# Designing an antibody against an FCD domain-containing protein

A glutamate flanked by two aspartates marks the site on this target, an FCD domain-containing protein from Actinomycetes. The acidic trio lies where a loop enters a helix, on a largely helical surface.

Target sequence: MGWADHYRRRDALDAVLSDARRDPSAPLIVDPDVFGSLHELLLALDHRWQNKLTARMESARLDGHMDEDRVTAELAAEEPVLRAVLDAHLSLGSYRTVGMTP

Starting antibody Fv: VH: QVQLVQSGAEVKKPGASVKVSCKASGYTFTISMMNWVRQAPGQGLEWIGWILFNDGATKYNEKFKGRVTMTRDTSISTAYMELSRLRSDDTAVYYCATLFFRGANGKSYWGQGTLVTVSS VL: DIQMTQSPSSLSASVGDRVTITCKASQNIKDYLAWFQQKPGKAPKALIYSASNLQSGVPSRFSGSGSGTDFTLTISSLQPEDFATYYCQQKLNGTRTFGQGTKLEIK

Antibody residues are marked heavy or light and numbered sequentially along each chain. Unmarked residues, such as that glutamate, E68, belong to the target. Each candidate is compared with its parent, the best design so far. All structures and outcomes come from computation, not experiment.

## Candidate 1

Does heavy S32Q improve on the parent? Yes, predicted binding improves.

This CDR-H1 serine hydrogen-bonds only to Q50. Glutamine keeps that bond, adds others to T54 and the Q50 backbone, and rests against L53, probably thanks to its longer reach. The mutation is carried forward.

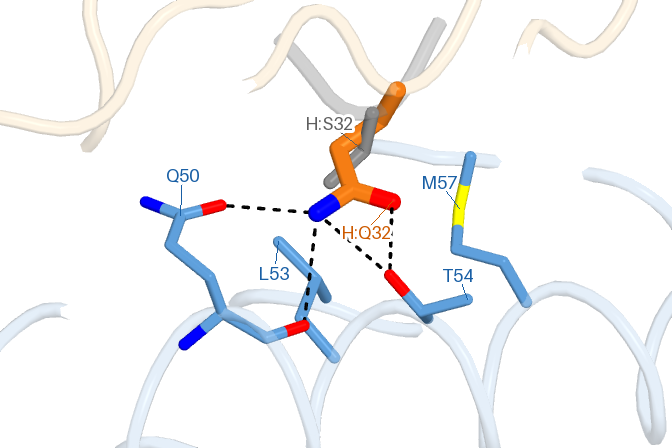
Heavy S32Q, with the old side chain gray, the new one orange, and target Q50, L53, T54 and M57 blue. Dashes in these pictures mark polar contacts in a single prediction; the discussion ignores those that don't recur across predictions.

## Candidate 2

How does heavy M33Y + heavy R102G + light Y32S alter the interaction? It is predicted to be greatly diminished.

In the parent, heavy M33 lies against M57, M66 and E68, heavy R102 against L90, and light Y32 against H65, D67 and R70. The candidate cannot be placed reliably, so the cause remains unclear.

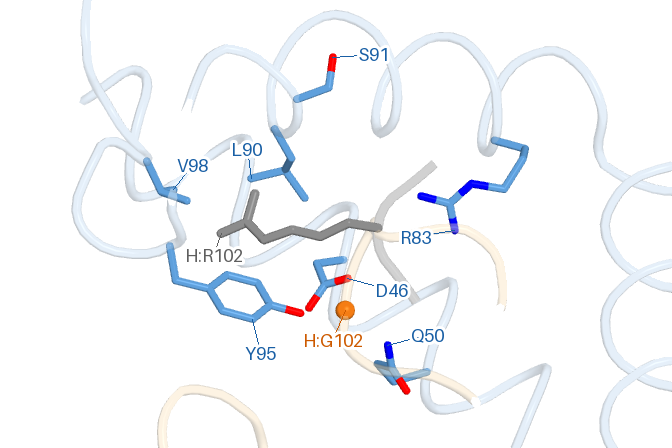
Heavy R102G, overlaid on the parent's pose, near target D46, Q50, R83 and L90.

## Candidate 3

Is binding worse or better with heavy Y27M? Neither; the prediction is about the same.

The CDR-H1 tyrosine leans on Y95, which methionine only grazes. That aromatic contact seems to contribute little, and the parent stays.

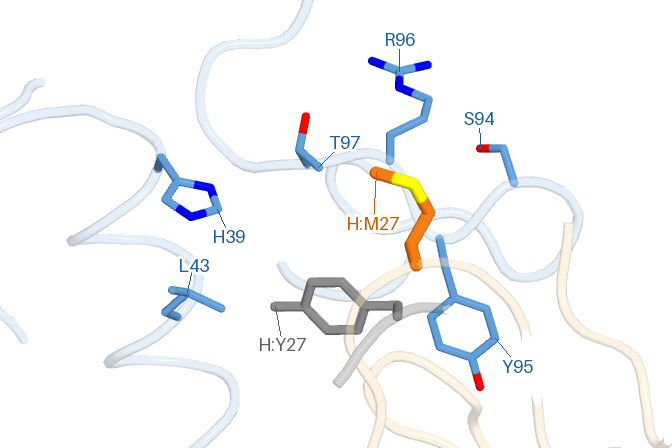
Heavy Y27M near target H39, L43 and Y95.

## Candidate 4

Is heavy Q32Y + heavy R102S + heavy G103R an upgrade? No, a predicted downgrade.

Tyrosine trades glutamine's hydrogen bonds to Q50 and T54 for one to E58, and the antibody shifts. In CDR-H3, heavy S102 meets Q50 instead of L90, while heavy R103 loses glycine's backbone bond to R83. Any of these changes could contribute.

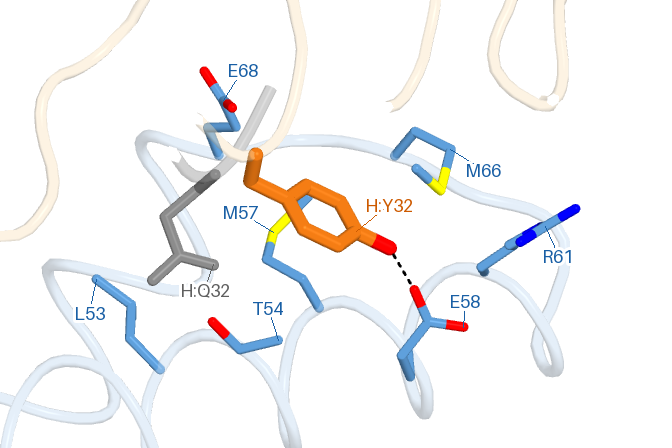
Heavy Q32Y near target T54, M57, E58 and M66.

## Candidate 5

Is heavy Y27F + heavy T30R + heavy R102G better, worse or a tie? Better, by prediction.

Heavy R30 in CDR-H1 keeps threonine's contact with Q50 and adds a hydrogen bond to N51. Heavy F27 and heavy G102 make no lasting contact, though heavy T28 now meets Y95. The new bond plausibly helps, but no mutation is isolated. All three are carried forward.

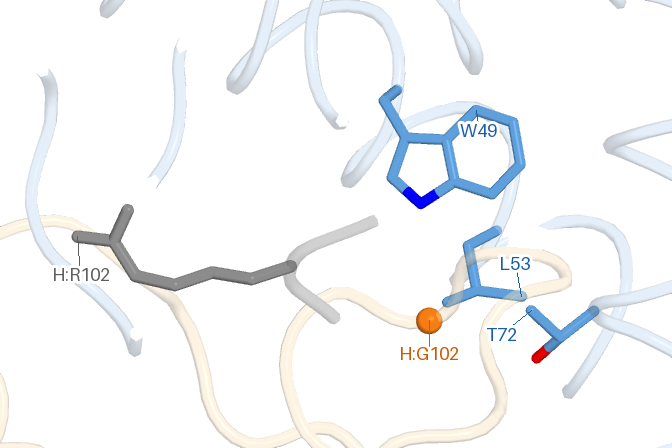
Heavy R102G, with the old binder overlaid on the new pose, near target W49, L53 and T72.

## Candidate 6

Does heavy F29Y + heavy L52T + light R96K improve on the parent? No, predicted binding declines.

Heavy Y29 gains contact with Q50, but the smaller heavy T52 in CDR-H2 hardly reaches R61 and M66. In CDR-L3, lysine keeps arginine's salt bridge to E68 but loses its bond to the M66 backbone, and light K91 loses its own bridge to E68. Preserving charge alone may be insufficient.

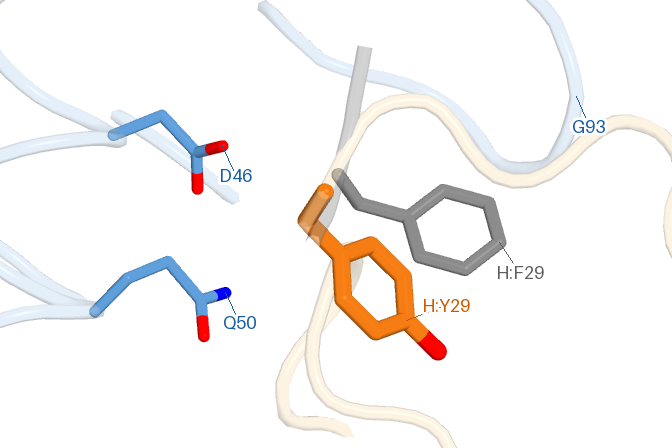
Heavy F29Y near target D46, Q50 and G93.

## Candidate 7

What does heavy F27Y + heavy Q32Y + light Y32S do to the interaction? The modelled interaction is diminished.

Heavy Y27 regains Y95, but heavy Y32 again exchanges the Q50 and T54 bonds for one to E58. In CDR-L1, light S32 hydrogen-bonds to R70 but lacks the ring that covered H65, D67 and R70. Heavy N35 also loses its bond to E68. The losses apparently outweigh the gains.

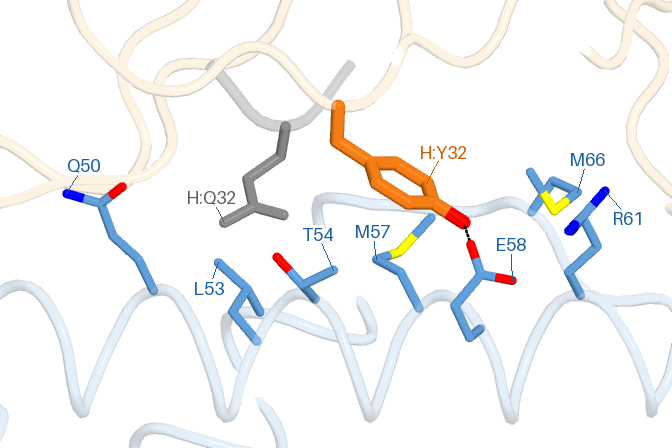
Heavy Q32Y near target Q50, T54, M57 and E58.

## Candidate 8

Is binding worse or better with heavy F27M? Neither; computed binding is essentially unchanged.

Neither side chain holds a steady contact with the target, which likely explains the tolerance. The parent stays.

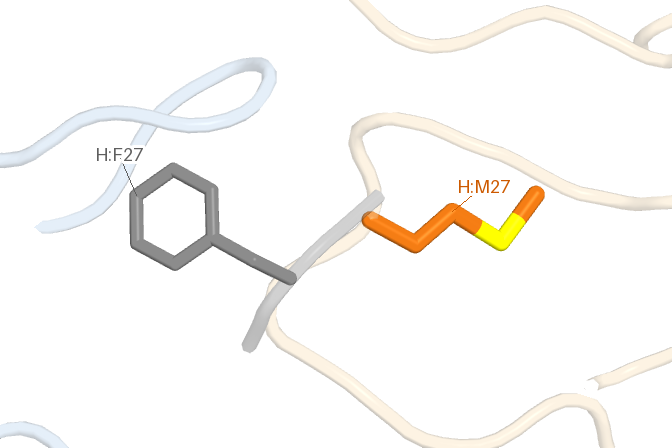
Heavy F27M, with the old binder overlaid on the new pose and no target residue close enough to draw.

## Candidate 9

Is heavy F27Y + heavy D55W + heavy F101P an upgrade? Yes, a predicted upgrade.

In CDR-H3, proline settles against W49, which phenylalanine only brushed, and the heavy G103 backbone gains a bond to D87. Proline may hold the loop in a suitable shape. Heavy Y27 meets G93, while heavy W55 gives up aspartate's salt bridge to R61 without finding a new partner. Credit cannot be divided, and all three are carried forward.

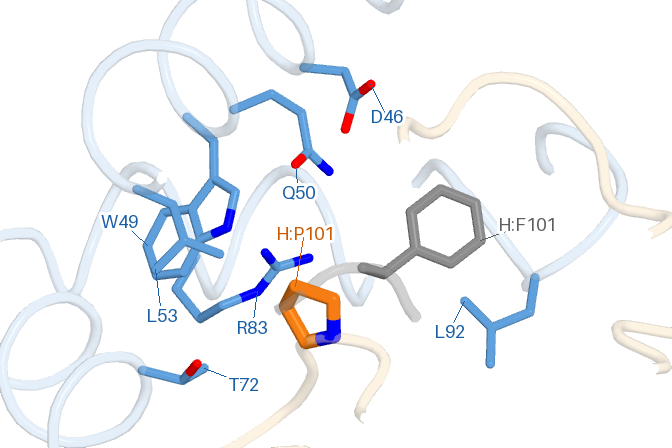
Heavy F101P near target W49, L53 and R83.

## Candidate 10

Is heavy T28W better, worse or a tie? A predicted tie.

This CDR-H1 threonine has no steady partner, whereas tryptophan spreads over H39, L42, L90 and Y95. Heavy R30 meanwhile loses a hydrogen bond to T54, which may offset the extra packing. The parent stays.

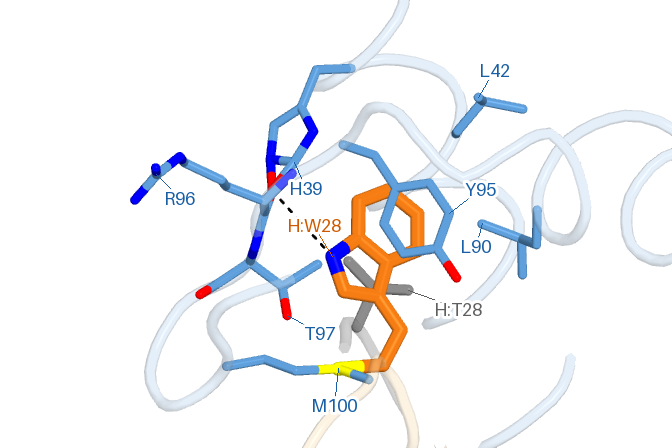
Heavy T28W near target H39, L42, L90 and Y95.

## Candidate 11

Does heavy Q32Y + heavy A104P + heavy N105P improve on the parent? No, predicted binding declines sharply.

Tyrosine touches T54 but makes none of glutamine's hydrogen bonds. Heavy P104, like the alanine before it, only skims the target, and heavy P105 loses asparagine's hold on D69 and A73. Bonds from heavy N35 to E68 and heavy G103 to D87 also vanish. Adjacent prolines may distort CDR-H3.

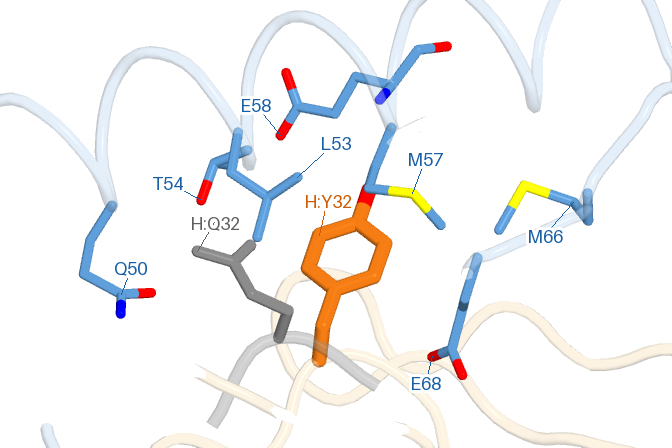
Heavy Q32Y near target Q50, L53 and T54.

## Candidate 12

How does heavy Q32G + heavy N35Y + light K91I alter the interaction? It is expected to be much weaker.

No dependable bound structure emerges. The mutations remove the glutamine at Q50 and T54, the asparagine bonded to E68, and the CDR-L3 lysine paired with D67, E68 and D69. Isoleucine cannot balance that negative charge, a likely part of the cost.

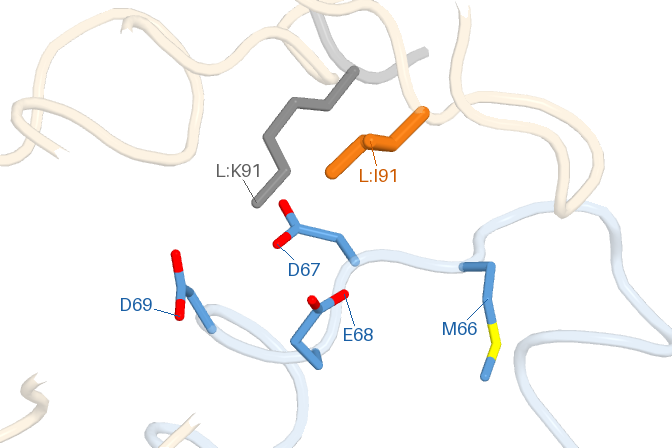
Light K91I near target M66, D67, E68 and D69.

## Candidate 13

Is binding worse or better with heavy G102E + light Y49D + light K91I? Far worse, by prediction.

Glutamate replaces a glycine near R83 and D87, aspartate replaces a framework tyrosine resting on D69 and A73, and the lysine's salt bridges are again removed. Repulsion from the acidic surface is plausible, though the candidate's placement is too uncertain to confirm it.

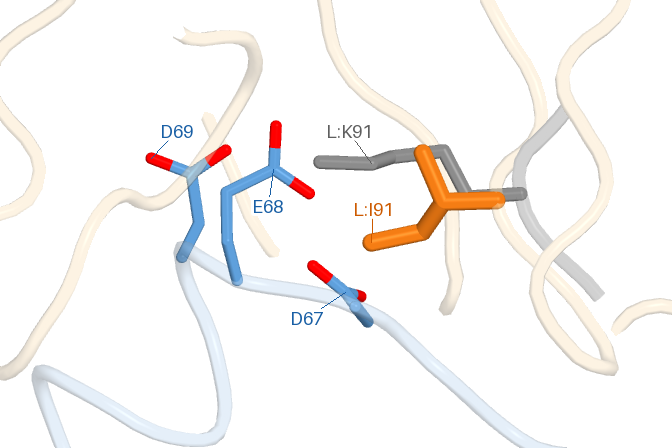
Light K91I, overlaid on the parent's pose, near target D67, E68 and D69.

## Candidate 14

Is heavy Q32S an upgrade? No, a computed downgrade.

Serine loses the hydrogen bonds to Q50 and T54 and only grazes L53 and M57. Heavy R30 also lets go of T54. This reverses the first mutation in a later parent and again suggests that glutamine's reach matters.

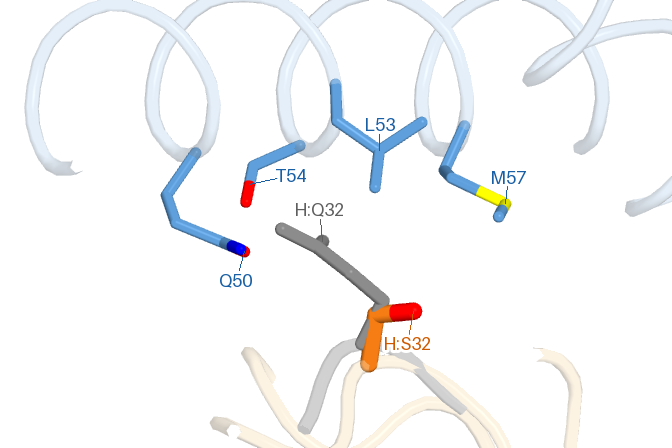
Heavy Q32S near target Q50, L53, T54 and M57.

## Candidate 15

Is heavy R30P + light D31L + light Y49N better, worse or a tie? Much worse, as modelled.

In the parent, heavy R30 hydrogen-bonds to H47, N51 and T54, light D31 forms a salt bridge with R70, and light Y49 covers D69 and A73. Proline and leucine side chains cannot supply those polar bonds, and asparagine offers less surface. With no reliable structure, these remain possible causes.

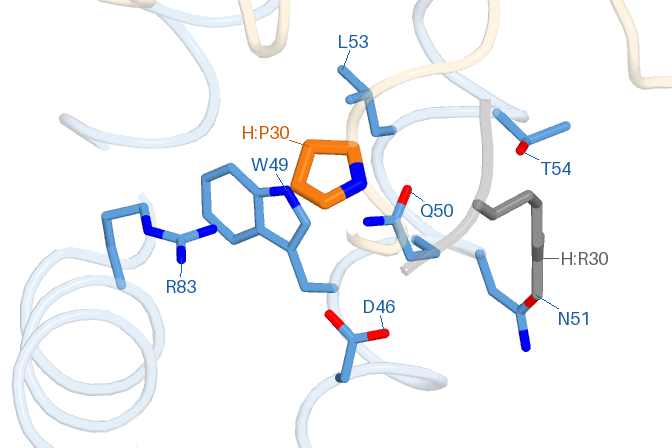
Heavy R30P, overlaid on the parent's pose, near target Q50, N51 and T54.

## Candidate 16

Does heavy Y27F + light G94I + light R96I improve on the parent? No, predicted binding falls steeply.

The bound arrangement is uncertain. Light I96 cannot replace arginine's bonds to E68 and the M66 backbone, and light I94 may crowd G64, H65 and M66, which glycine skims. Heavy Y27F, beside G93, seems a less likely cause, since that position has tolerated change.

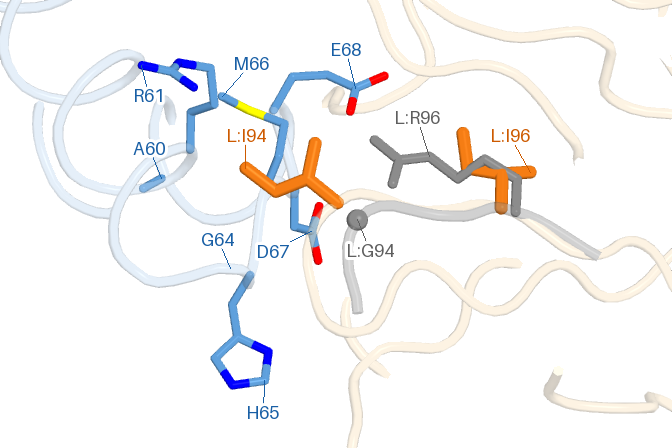
Light G94I + light R96I, overlaid on the parent's pose, near target G64, H65, M66 and E68.

## The resulting design

Candidate 9 is the best overall, with far better predicted binding than the start. It carries heavy T30R + heavy S32Q + heavy D55W + heavy F101P + heavy R102G. Heavy Y27 is restored and the light chain is unchanged. Its interface is modelled with confidence.

Final sequence: VH: QVQLVQSGAEVKKPGASVKVSCKASGYTFRIQMMNWVRQAPGQGLEWIGWILFNWGATKYNEKFKGRVTMTRDTSISTAYMELSRLRSDDTAVYYCATLFPGGANGKSYWGQGTLVTVSS VL: DIQMTQSPSSLSASVGDRVTITCKASQNIKDYLAWFQQKPGKAPKALIYSASNLQSGVPSRFSGSGSGTDFTLTISSLQPEDFATYYCQQKLNGTRTFGQGTKLEIK

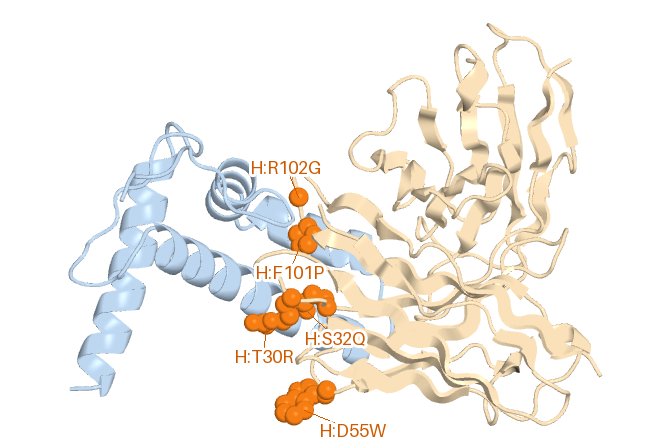
The final complex, with the target pale blue, the binder pale orange, and side chains that differ from the start as orange spheres.

## What this target wants

The predictions favor long, hydrogen-bonding side chains along the target helix bearing Q50, N51 and T54. Heavy Q32 has the clearest support, having been tested alone in both directions. Heavy R30 beside it, and heavy P101 against W49, are supported only as parts of combinations.

At D67, E68 and D69, they favor positive partners, light K91 and light R96, together with the amides of heavy N35 and heavy N105. Around these, heavy M33, heavy L52, light Y32 and light Y49 supply hydrophobic or aromatic packing, and light D31 pairs with R70. These roles are inferred from contacts and grouped mutations.

The predictions argue against small residues or tyrosine in place of heavy Q32, and against combinations that strip positive charge from the acidic patch, shrink the surrounding packing, or put prolines at heavy positions 104 and 105. Heavy positions 27 and 28 appear tolerant, but extra contact there brings no predicted gain by itself.